Editing a minibinder against a CENP-V/GFA domain-containing protein

The target was a CENP-V/GFA domain-containing protein from Mesangiospermae.

Target sequence: MSSNPEPTLVTHNGGCHCKRVRWKVEAPTSLIAWKCNCSTCSMRGNTHFVVPINNFKLISGESNITTYTFGTHIAKHTFCNVCGITSFYTPRSNPDGIGVTLACLDPGTVTHVEIRSFDGINWEDSYSQSGISACSKLKS

Starting binder sequence: QPLLEKLPPHEVEYYRRMLADMREEIERSRDAAARRRVLAMLDRAEPAFEKAAAPGGTAADIQHFFALFRALKREMKREFPYFDVYQQ

Structure prediction before any mutation:
């Protein structure tokens, strides 16, 4: 029997600006989004929420995705190779998940967003204290 | 306060590569005093990392490595400002 209350998941749709890359993601209507100050995130203005990878489904545009990695190659920055928008990526914090770019959601399914800062510069304090790693786990 | 009980494998890989890249950057420095000082910090951090990453590594080992690594990052930023300590 299902015994534990869980947040109700809804389907959010979204993608890149030119709409070649389209996806759907199962997530609550009230989201916790993360604003990271590491070098890549700062340069592209990244604010994202994290979901388990099984909650994310690419609908179209696989052939229009370029994957950029550098340094340790753990984070995978997946951008539309036509319009340049990174509408989702694989973050260092959650290699078993997807970071979905908040601004790339279609309107109409989000009721509330709490934006939290993730201090990637002070990773050692932030990663262990923030709870961000749990955001991609199927059973927390 | 809950502590990280184990470094995930992707974090072990991150720190191993970052420490190696830091060593290369420090060793290229022509400022012998800065090179010596920051290399000494790296030399303390590397054994602490290996202990934290070992199968028997504890939460306390991880926190000890993190303290040393935080200090090392601060000095890398000050002495080698074009080295990207935040993503590598």
């Amino acid at each position: 029997m299902s015994s534990n209350p869980e947040p109700t998941l809804v389907t959010h749709n979204g993608g890149c600006h030119c709409k070649r890359v389209r996806w759907k993601v199962e997530a609550p209507t009230s989201l916790i989004a993360w604003k990271c100050n590491c070098s890549t995130c700062s340069m592209r203005g990244n604010t994202h929420f994290v979901v388990p990878i099984n909650n994310f489904k690419l609908i179209s545009g696989e052939s229009n995705i370029t994957t950029y990695t550098f340094g340790t190659h753990i984070a995978k920055h997946t951008f539309c190779n036509v319009c340049g928008i990174t509408s989702f990526y694989t973050p260092r914090s959650n290699p078993d998940g997807i970071g979905v770019t908040l601004a790339c959601l279609d309107p109409g399914t989000v009721t509330h967003v709490e934006i939290r800062s993730f201090d990637g510069i002070n990773w050692e304090d932030s990663y262990s204290q923030s709870g961000i790693s749990a955001c991609s786990k199927l059973k927390s | 306060q809950p502590l990280l009980e184990k470094l995930p494998p992707h974090e072990v890989e991150y720190y191993r590569r970052m420490l190696a890249d830091m060593r290369e950057e420090i060793e290229r420095s022509r400022d012998a005093a800065a090179r010596r000082r920051v290399l000494a910090m790296l030399d303390r951090a590397e054994p602490a990392f290996e202990k934290a990453a070992a199968p028997g590594g504890t939460a306390a080992d991880i926190q000890h490595f993190f303290a040393l690594f935080r200090a090392l990052k601060r000095e890398m930023k000050r002495e080698f400002p074009y080295f990207d300590v935040y993503q590598q």

All structures and binding outcomes described here were predicted computationally, not measured.

The first variant carried D43A, in the binder's second helix, where the aspartate had no lasting contact with the target. The edit was predicted to be tolerated, with no real change, and the starting design remained the parent. The alanine was equally uninvolved, so the charge probably mattered little to the interface.

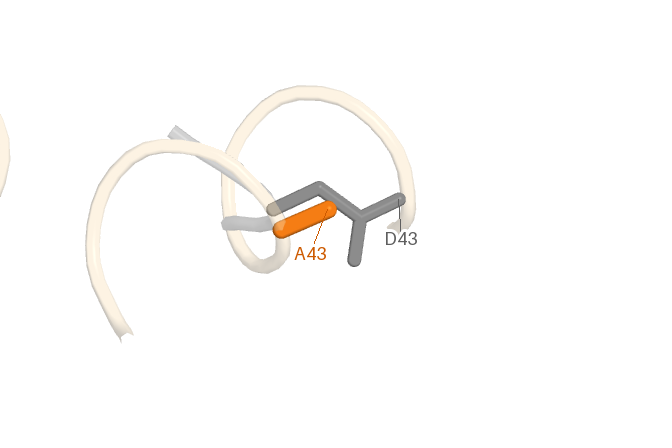
Binder edit D43A, with the old side chain gray and the new one orange; target residues, blue in close-ups, are too distant to appear here. Throughout, dashed lines are the polar contacts of just the one model drawn; the description keeps to bonds found in a majority of the models.

Y14D replaced a first-helix tyrosine that lay against target T72, I74 and R92. This was predicted to be damaging, and the parent stayed. The binder could no longer be placed reliably, plausibly because a short, charged side chain could not cover the surface that the ring had covered.

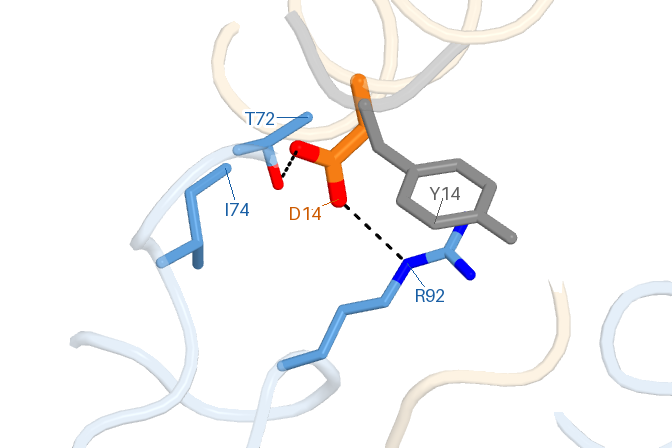
Binder edit Y14D with target T72, I74 and R92.

E11L, F66L and F69L came together. In the first helix, E11 had formed a salt bridge with target R92 and both hydrogen-bonded to and leaned on target W123, while the two third-helix phenylalanines rested against target E124. The combination was predicted to be damaging and was dropped. No dependable binding geometry emerged. Leucine cannot make the glutamate's polar bonds, but the loss of either ring may also have contributed.

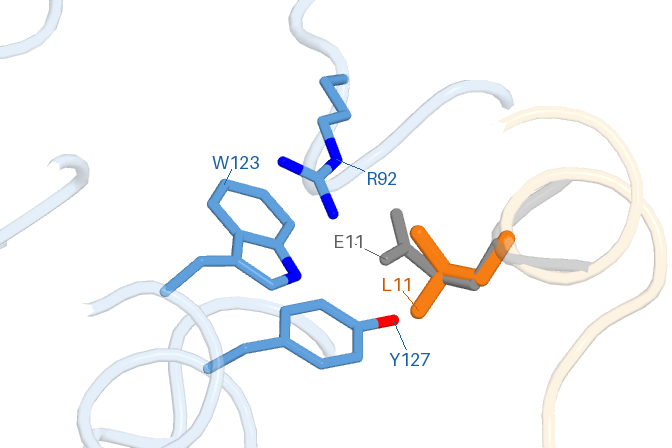
Binder edit E11L, overlaid on the parent's pose, with target R92, W123 and Y127.

Y14W put a larger aromatic in place of the tyrosine beside target T72, I74 and R92. It was predicted to be strongly advantageous, and this variant became the parent. The tryptophan kept all three contacts and added a hydrogen bond to T72, suggesting that a broad ring with an NH donor suited this partly polar patch. Elsewhere, binder L4 met target S128, binder Y86 made a backbone hydrogen bond with target S39, and binder Q88 bonded to target R92.

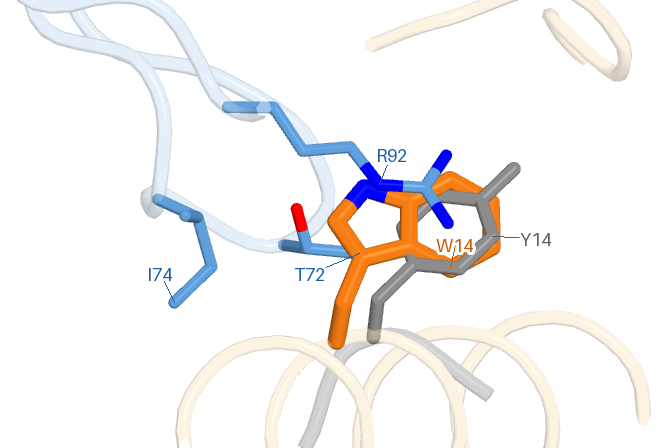
Binder edit Y14W with target T72, I74 and R92.

A turn earlier in the same helix, H10I replaced a histidine that hydrogen-bonded to the backbone of target R92 and touched target P95. The edit was predicted to be damaging and was not kept. Isoleucine contacted target I74 and P95, but the added nonpolar contact apparently did not repay the lost hydrogen bond.

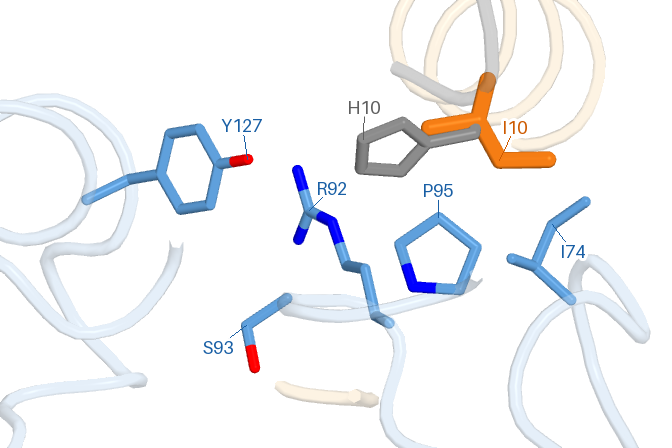
Binder edit H10I with target I74, R92, S93, P95 and Y127.

The next variant combined L4P, W14Y, R78A and Y86D. Binder L4, in the N-terminal loop, had touched target Y127 and S128, and W14 had covered the patch around target T72. R78, in the third helix, had no stable partner, while Y86, in the C-terminal tail, met target S39 and I121. Together the edits were predicted to be damaging, so the parent stood. P4 held only S128, and D86 preserved the tyrosine's contacts. Y14 kept the packing but hydrogen-bonded to target R92 instead of T72. New bonds from binder Y15 to R92 and binder Q87 to T72 did not compensate. Giving up the tryptophan was a likely cost, though the other edits may have shared the blame.

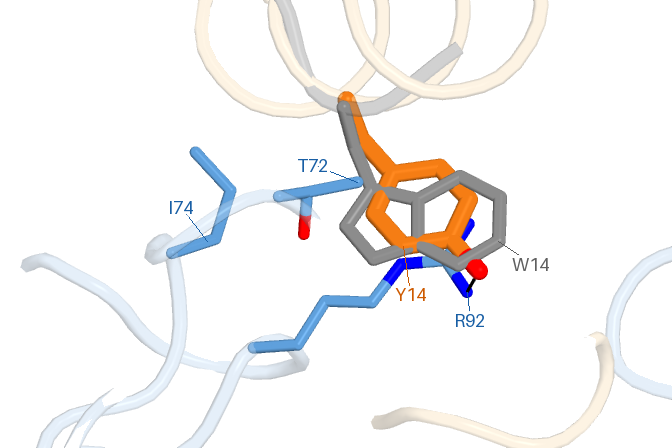
Binder edit W14Y with target T72, I74 and R92.

H10N again replaced the histidine next to target R92 and P95. Asparagine was predicted to be tolerated, leaving the design about level, and was not carried forward. It retained both the bond to the R92 backbone and the P95 contact, and binder Y15 gained a bond to R92. Set beside the isoleucine result, this suggested that hydrogen bonding mattered more here than a ring.

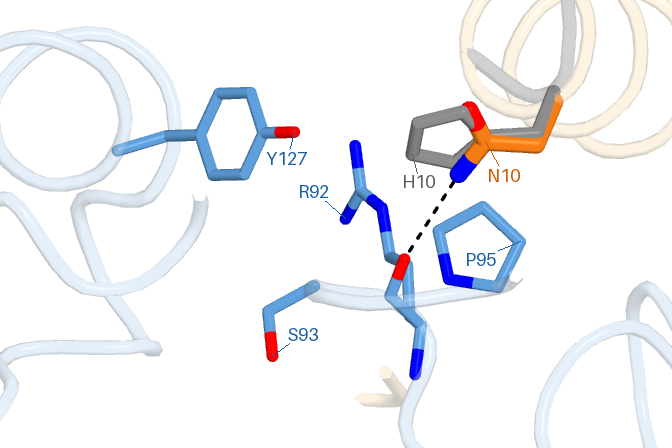
Binder edit H10N with target R92, S93, P95 and Y127.

F66M changed one of the third-helix rings resting on target E124. The prediction was that it would be damaging, and phenylalanine stayed. Methionine still reached E124, so the contacts did not explain the loss, although a flexible chain may support this surface less well than a rigid ring.

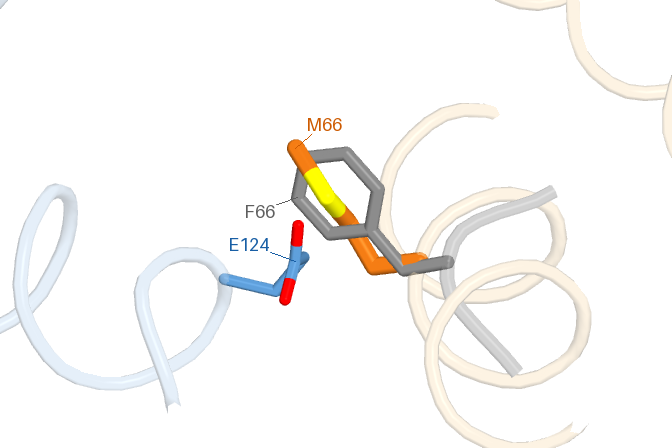
Binder edit F66M with target E124.

P2R, D43A, R78A and Y86D were then made together. Binder P2, in the N-terminal loop, had only grazed target S128, D43 and R78 had no regular partners, and Y86 had a backbone bond with target S39 and lay against target I121. The set was predicted to be advantageous, and all four edits passed into the new parent. The backbone of R2 hydrogen-bonded to target S128 and Q129, whereas D86 merely brushed target C38, S39 and I121. Replacing proline frees a backbone NH and loosens the chain, which may have helped, but no single edit could be credited.

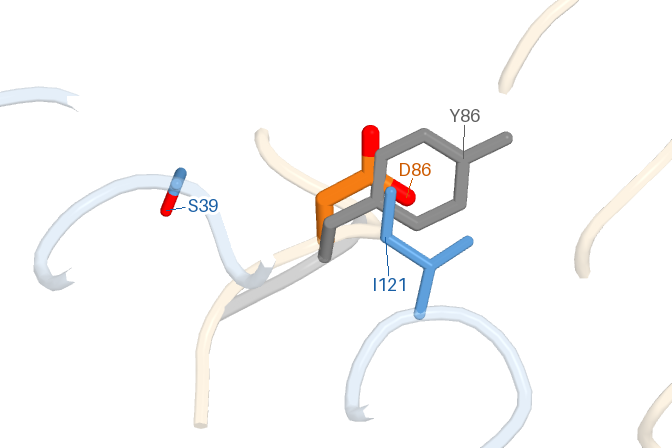
Binder edit Y86D with target S39 and I121.

Y15D removed a first-helix tyrosine that lay against target E124 and hydrogen-bonded to it. Predicted to be severely damaging, it was discarded. The model found no convincing placement for the binder. Aspartate would lose the ring and its hydroxyl while bringing a negative charge toward the glutamate, a likely mismatch.

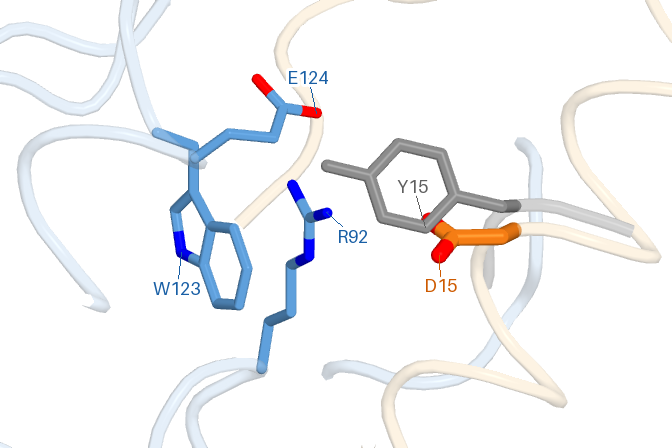
Binder edit Y15D with target R92, W123 and E124.

E11D shortened by one methylene the glutamate that engaged target R92 and W123. This too was predicted to be severely damaging, and E11 was retained. The salt bridge survived, but the hydrogen bond and packing with W123 disappeared, and binder L4 lost target Y127. Charge alone seemed insufficient without the reach to engage both partners.

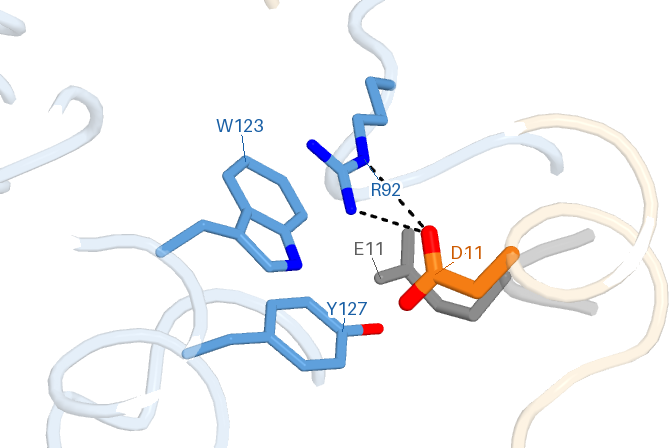
Binder edit E11D with target R92, W123 and Y127.

Farther along the first helix, D21N neutralized an aspartate that only skimmed target G71 and T72. The edit was predicted to be advantageous and joined the parent. Asparagine hydrogen-bonded to the backbone of G71, probably because its amide can donate to a carbonyl, which a charged aspartate cannot.

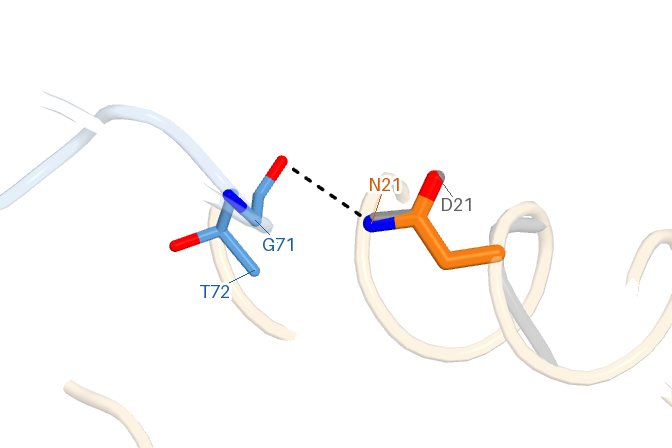
Binder edit D21N with target G71 and T72.

R2Y exchanged the arginine whose backbone bonded to target S128 and Q129. Tyrosine was predicted to be tolerated, with no appreciable gain, so arginine stayed. The same bonds formed, as would be expected if this contact depended mostly on the main chain.

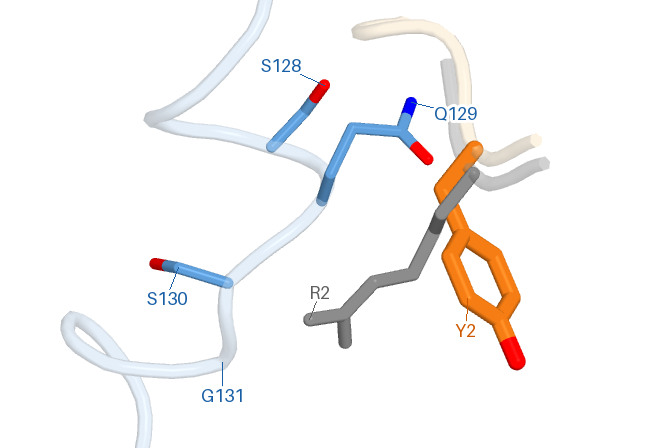
Binder edit R2Y with target S128, Q129, S130 and G131.

In the tail, D84A removed an aspartate that hydrogen-bonded to target S39. The variant took over as parent, since the edit was predicted to be advantageous. Alanine settled against target F70, and the neighboring contacts shifted. Binder D86 left target S39 and I121, which it had engaged in the preceding parent, to lie against target F70 and G71 and bond to the backbone of target T72. Binder Q87 lost its F70 contact. The benefit may have come from this rearrangement as much as from placing a methyl group beside a ring.

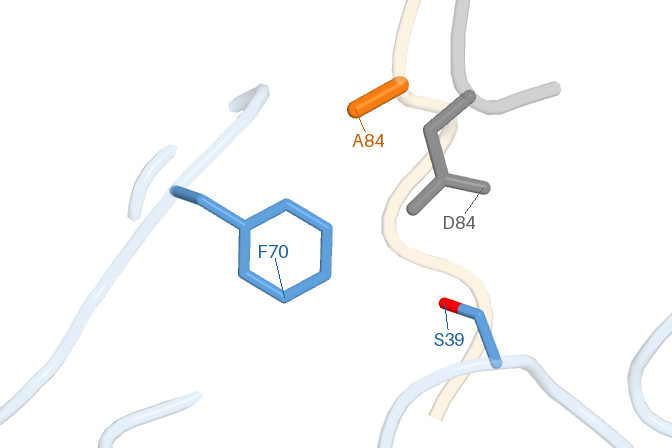
Binder edit D84A with target S39 and F70.

D31N, A71P and Y82G altered a binder loop, the third helix and the start of the tail, respectively, all at positions without persistent target contacts. The trio was predicted to be advantageous and was carried forward. None of the new residues engaged the target either, yet binder R2 gained packing with target S128, binder E11 with target Y127, and binder Q87 bonded to the backbone of target G120. An indirect change in backbone shape was possible, but the cause remained unclear, particularly as proline usually disrupts a helix.

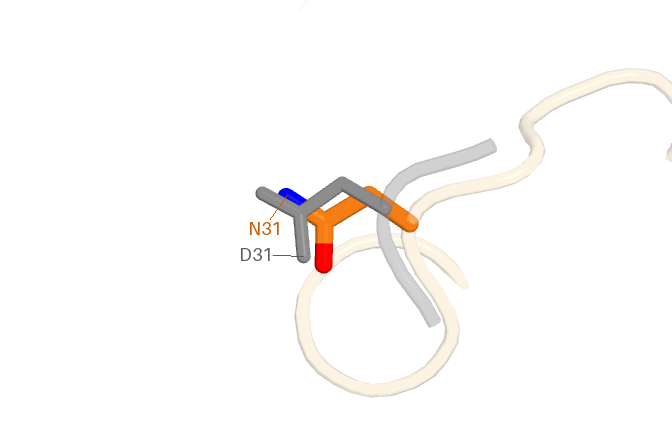
Binder edit D31N, with no target residue near enough to be drawn.

F69Y added a hydroxyl to a third-helix ring touching target E124. It was predicted to be damaging, leaving the parent unchanged. Tyrosine kept that contact, and binder D86 picked up target C38 and S39. However, packing was lost between binder R2 and target S128, binder E13 and target I74, and binder R70 and target E124. Accommodating the hydroxyl may have nudged the binder out of its earlier fit.

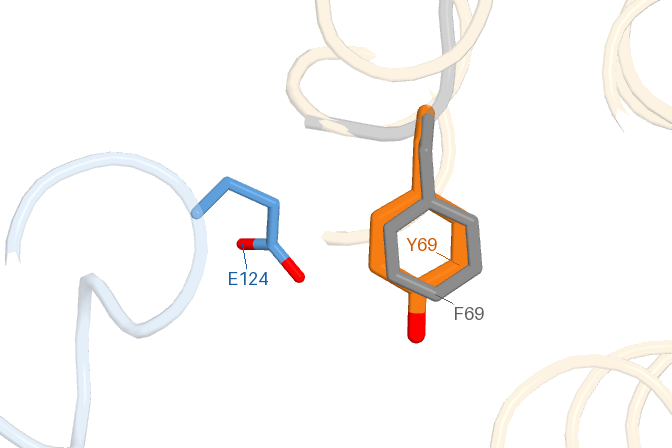
Binder edit F69Y with target E124.

Another variant combined R2K, R17P and Q87E. R2 had held target S128 and Q129, and R17, in the first helix, had touched target T72 and bonded to its backbone. In the tail, Q87 had nestled against target C38, G120 and W123 while bonding to the backbones of target G120 and I121. These edits were predicted to be highly damaging and were dropped. The bound arrangement became uncertain. Proline could have distorted the helix, and glutamate lacks glutamine's hydrogen-bond donor, but the effects of the three edits could not be separated.

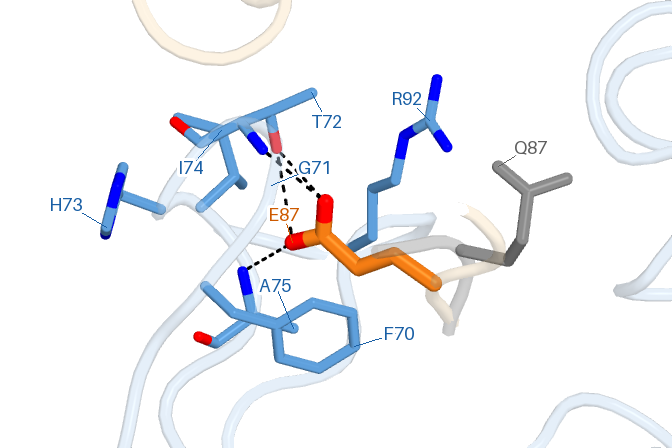
Binder edit Q87E with target F70, G71, T72, H73, I74, A75 and R92.

R2H, P8D and D86L changed both ends of the binder. R2 had engaged target S128 and Q129, loop residue P8 had lightly touched target Y127, and D86 had lain along target F70, G71 and T72, hydrogen-bonding to the threonine. A severely damaging effect was predicted, and none was kept. H2 retained only a backbone bond to Q129, D8 bonded to Y127, and L86 found no stable partner. In the tail, binder V85, Q87 and Q88 gained target G71, I121 and F70, respectively, while binder A84 lost F70. Packing of binder L4 with Y127 and of binder R70 with target E124 also went. Losing the aspartate's bonds may have unsettled the tail, though that edit was not tested alone.

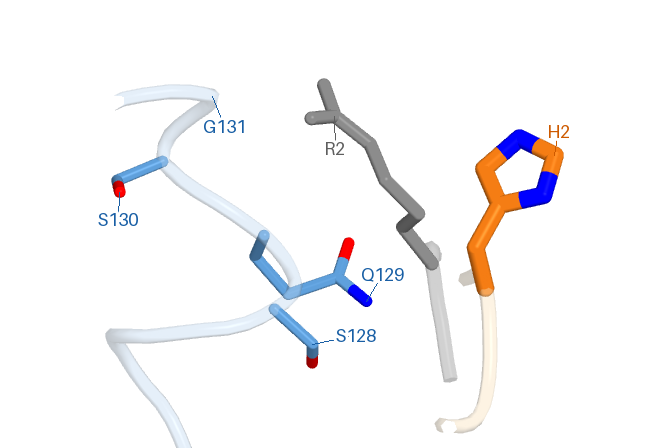
Binder edit R2H with target S128, Q129, S130 and G131.

K73Y replaced a third-helix lysine that made a salt bridge with target E124 and a hydrogen bond to the backbone of target I121. It was predicted to be very damaging, and the lysine stayed. No trustworthy pose remained, probably because a bulky, neutral ring could not stand in for an ammonium group serving both partners.

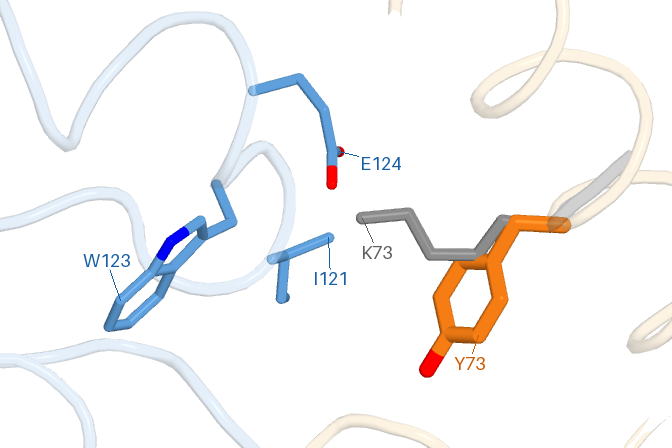
Binder edit K73Y, overlaid on the parent's pose, with target I121, W123 and E124.

The best design overall was the parent established by D31N, A71P and Y82G, which had inherited P2R, Y14W, D21N, D43A, R78A, D84A and Y86D. Together these edits were predicted to be strongly advantageous over the start, and the interface was modelled with confidence.

Final binder sequence: QRLLEKLPPHEVEWYRRMLANMREEIERSRNAAARRRVLAMLARAEPAFEKAAAPGGTAADIQHFFALFRPLKREMKAEFPGFAVDQQ

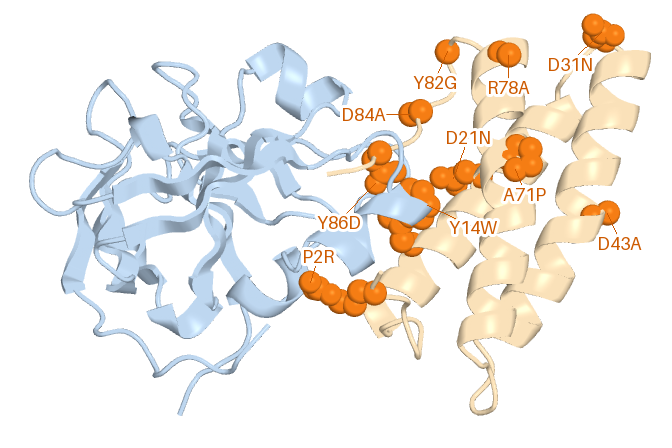
The final complex, with the target pale blue, the binder pale orange and side chains that differ from the start shown as orange spheres.

Against this target, the predictions favored a first helix that combined aromatic packing with well-placed hydrogen bonds. That meant tryptophan at binder position 14 over target T72, I74 and R92, tyrosine at 15 against target E124, and glutamate at 11, long enough to reach both target R92 and W123. Donors suited the target's exposed backbone, with histidine or asparagine at binder position 10 and asparagine at 21. On the third helix, the predictions favored phenylalanines at 66 and 69 and lysine at 73, all gathered around target E124.

At the binder's ends, position 2 accepted arginine or tyrosine, apparently working through its backbone, and position 84 favored alanine over aspartate beside target F70. Binder R17, D86 and Q87 also bonded to the target's backbone, although the evidence for keeping them came only from combined edits. The predictions argued against aspartate at binder positions 11, 14 or 15, isoleucine at 10, tyrosine at 73, and even the conservative changes to methionine at 66 or tyrosine at 69.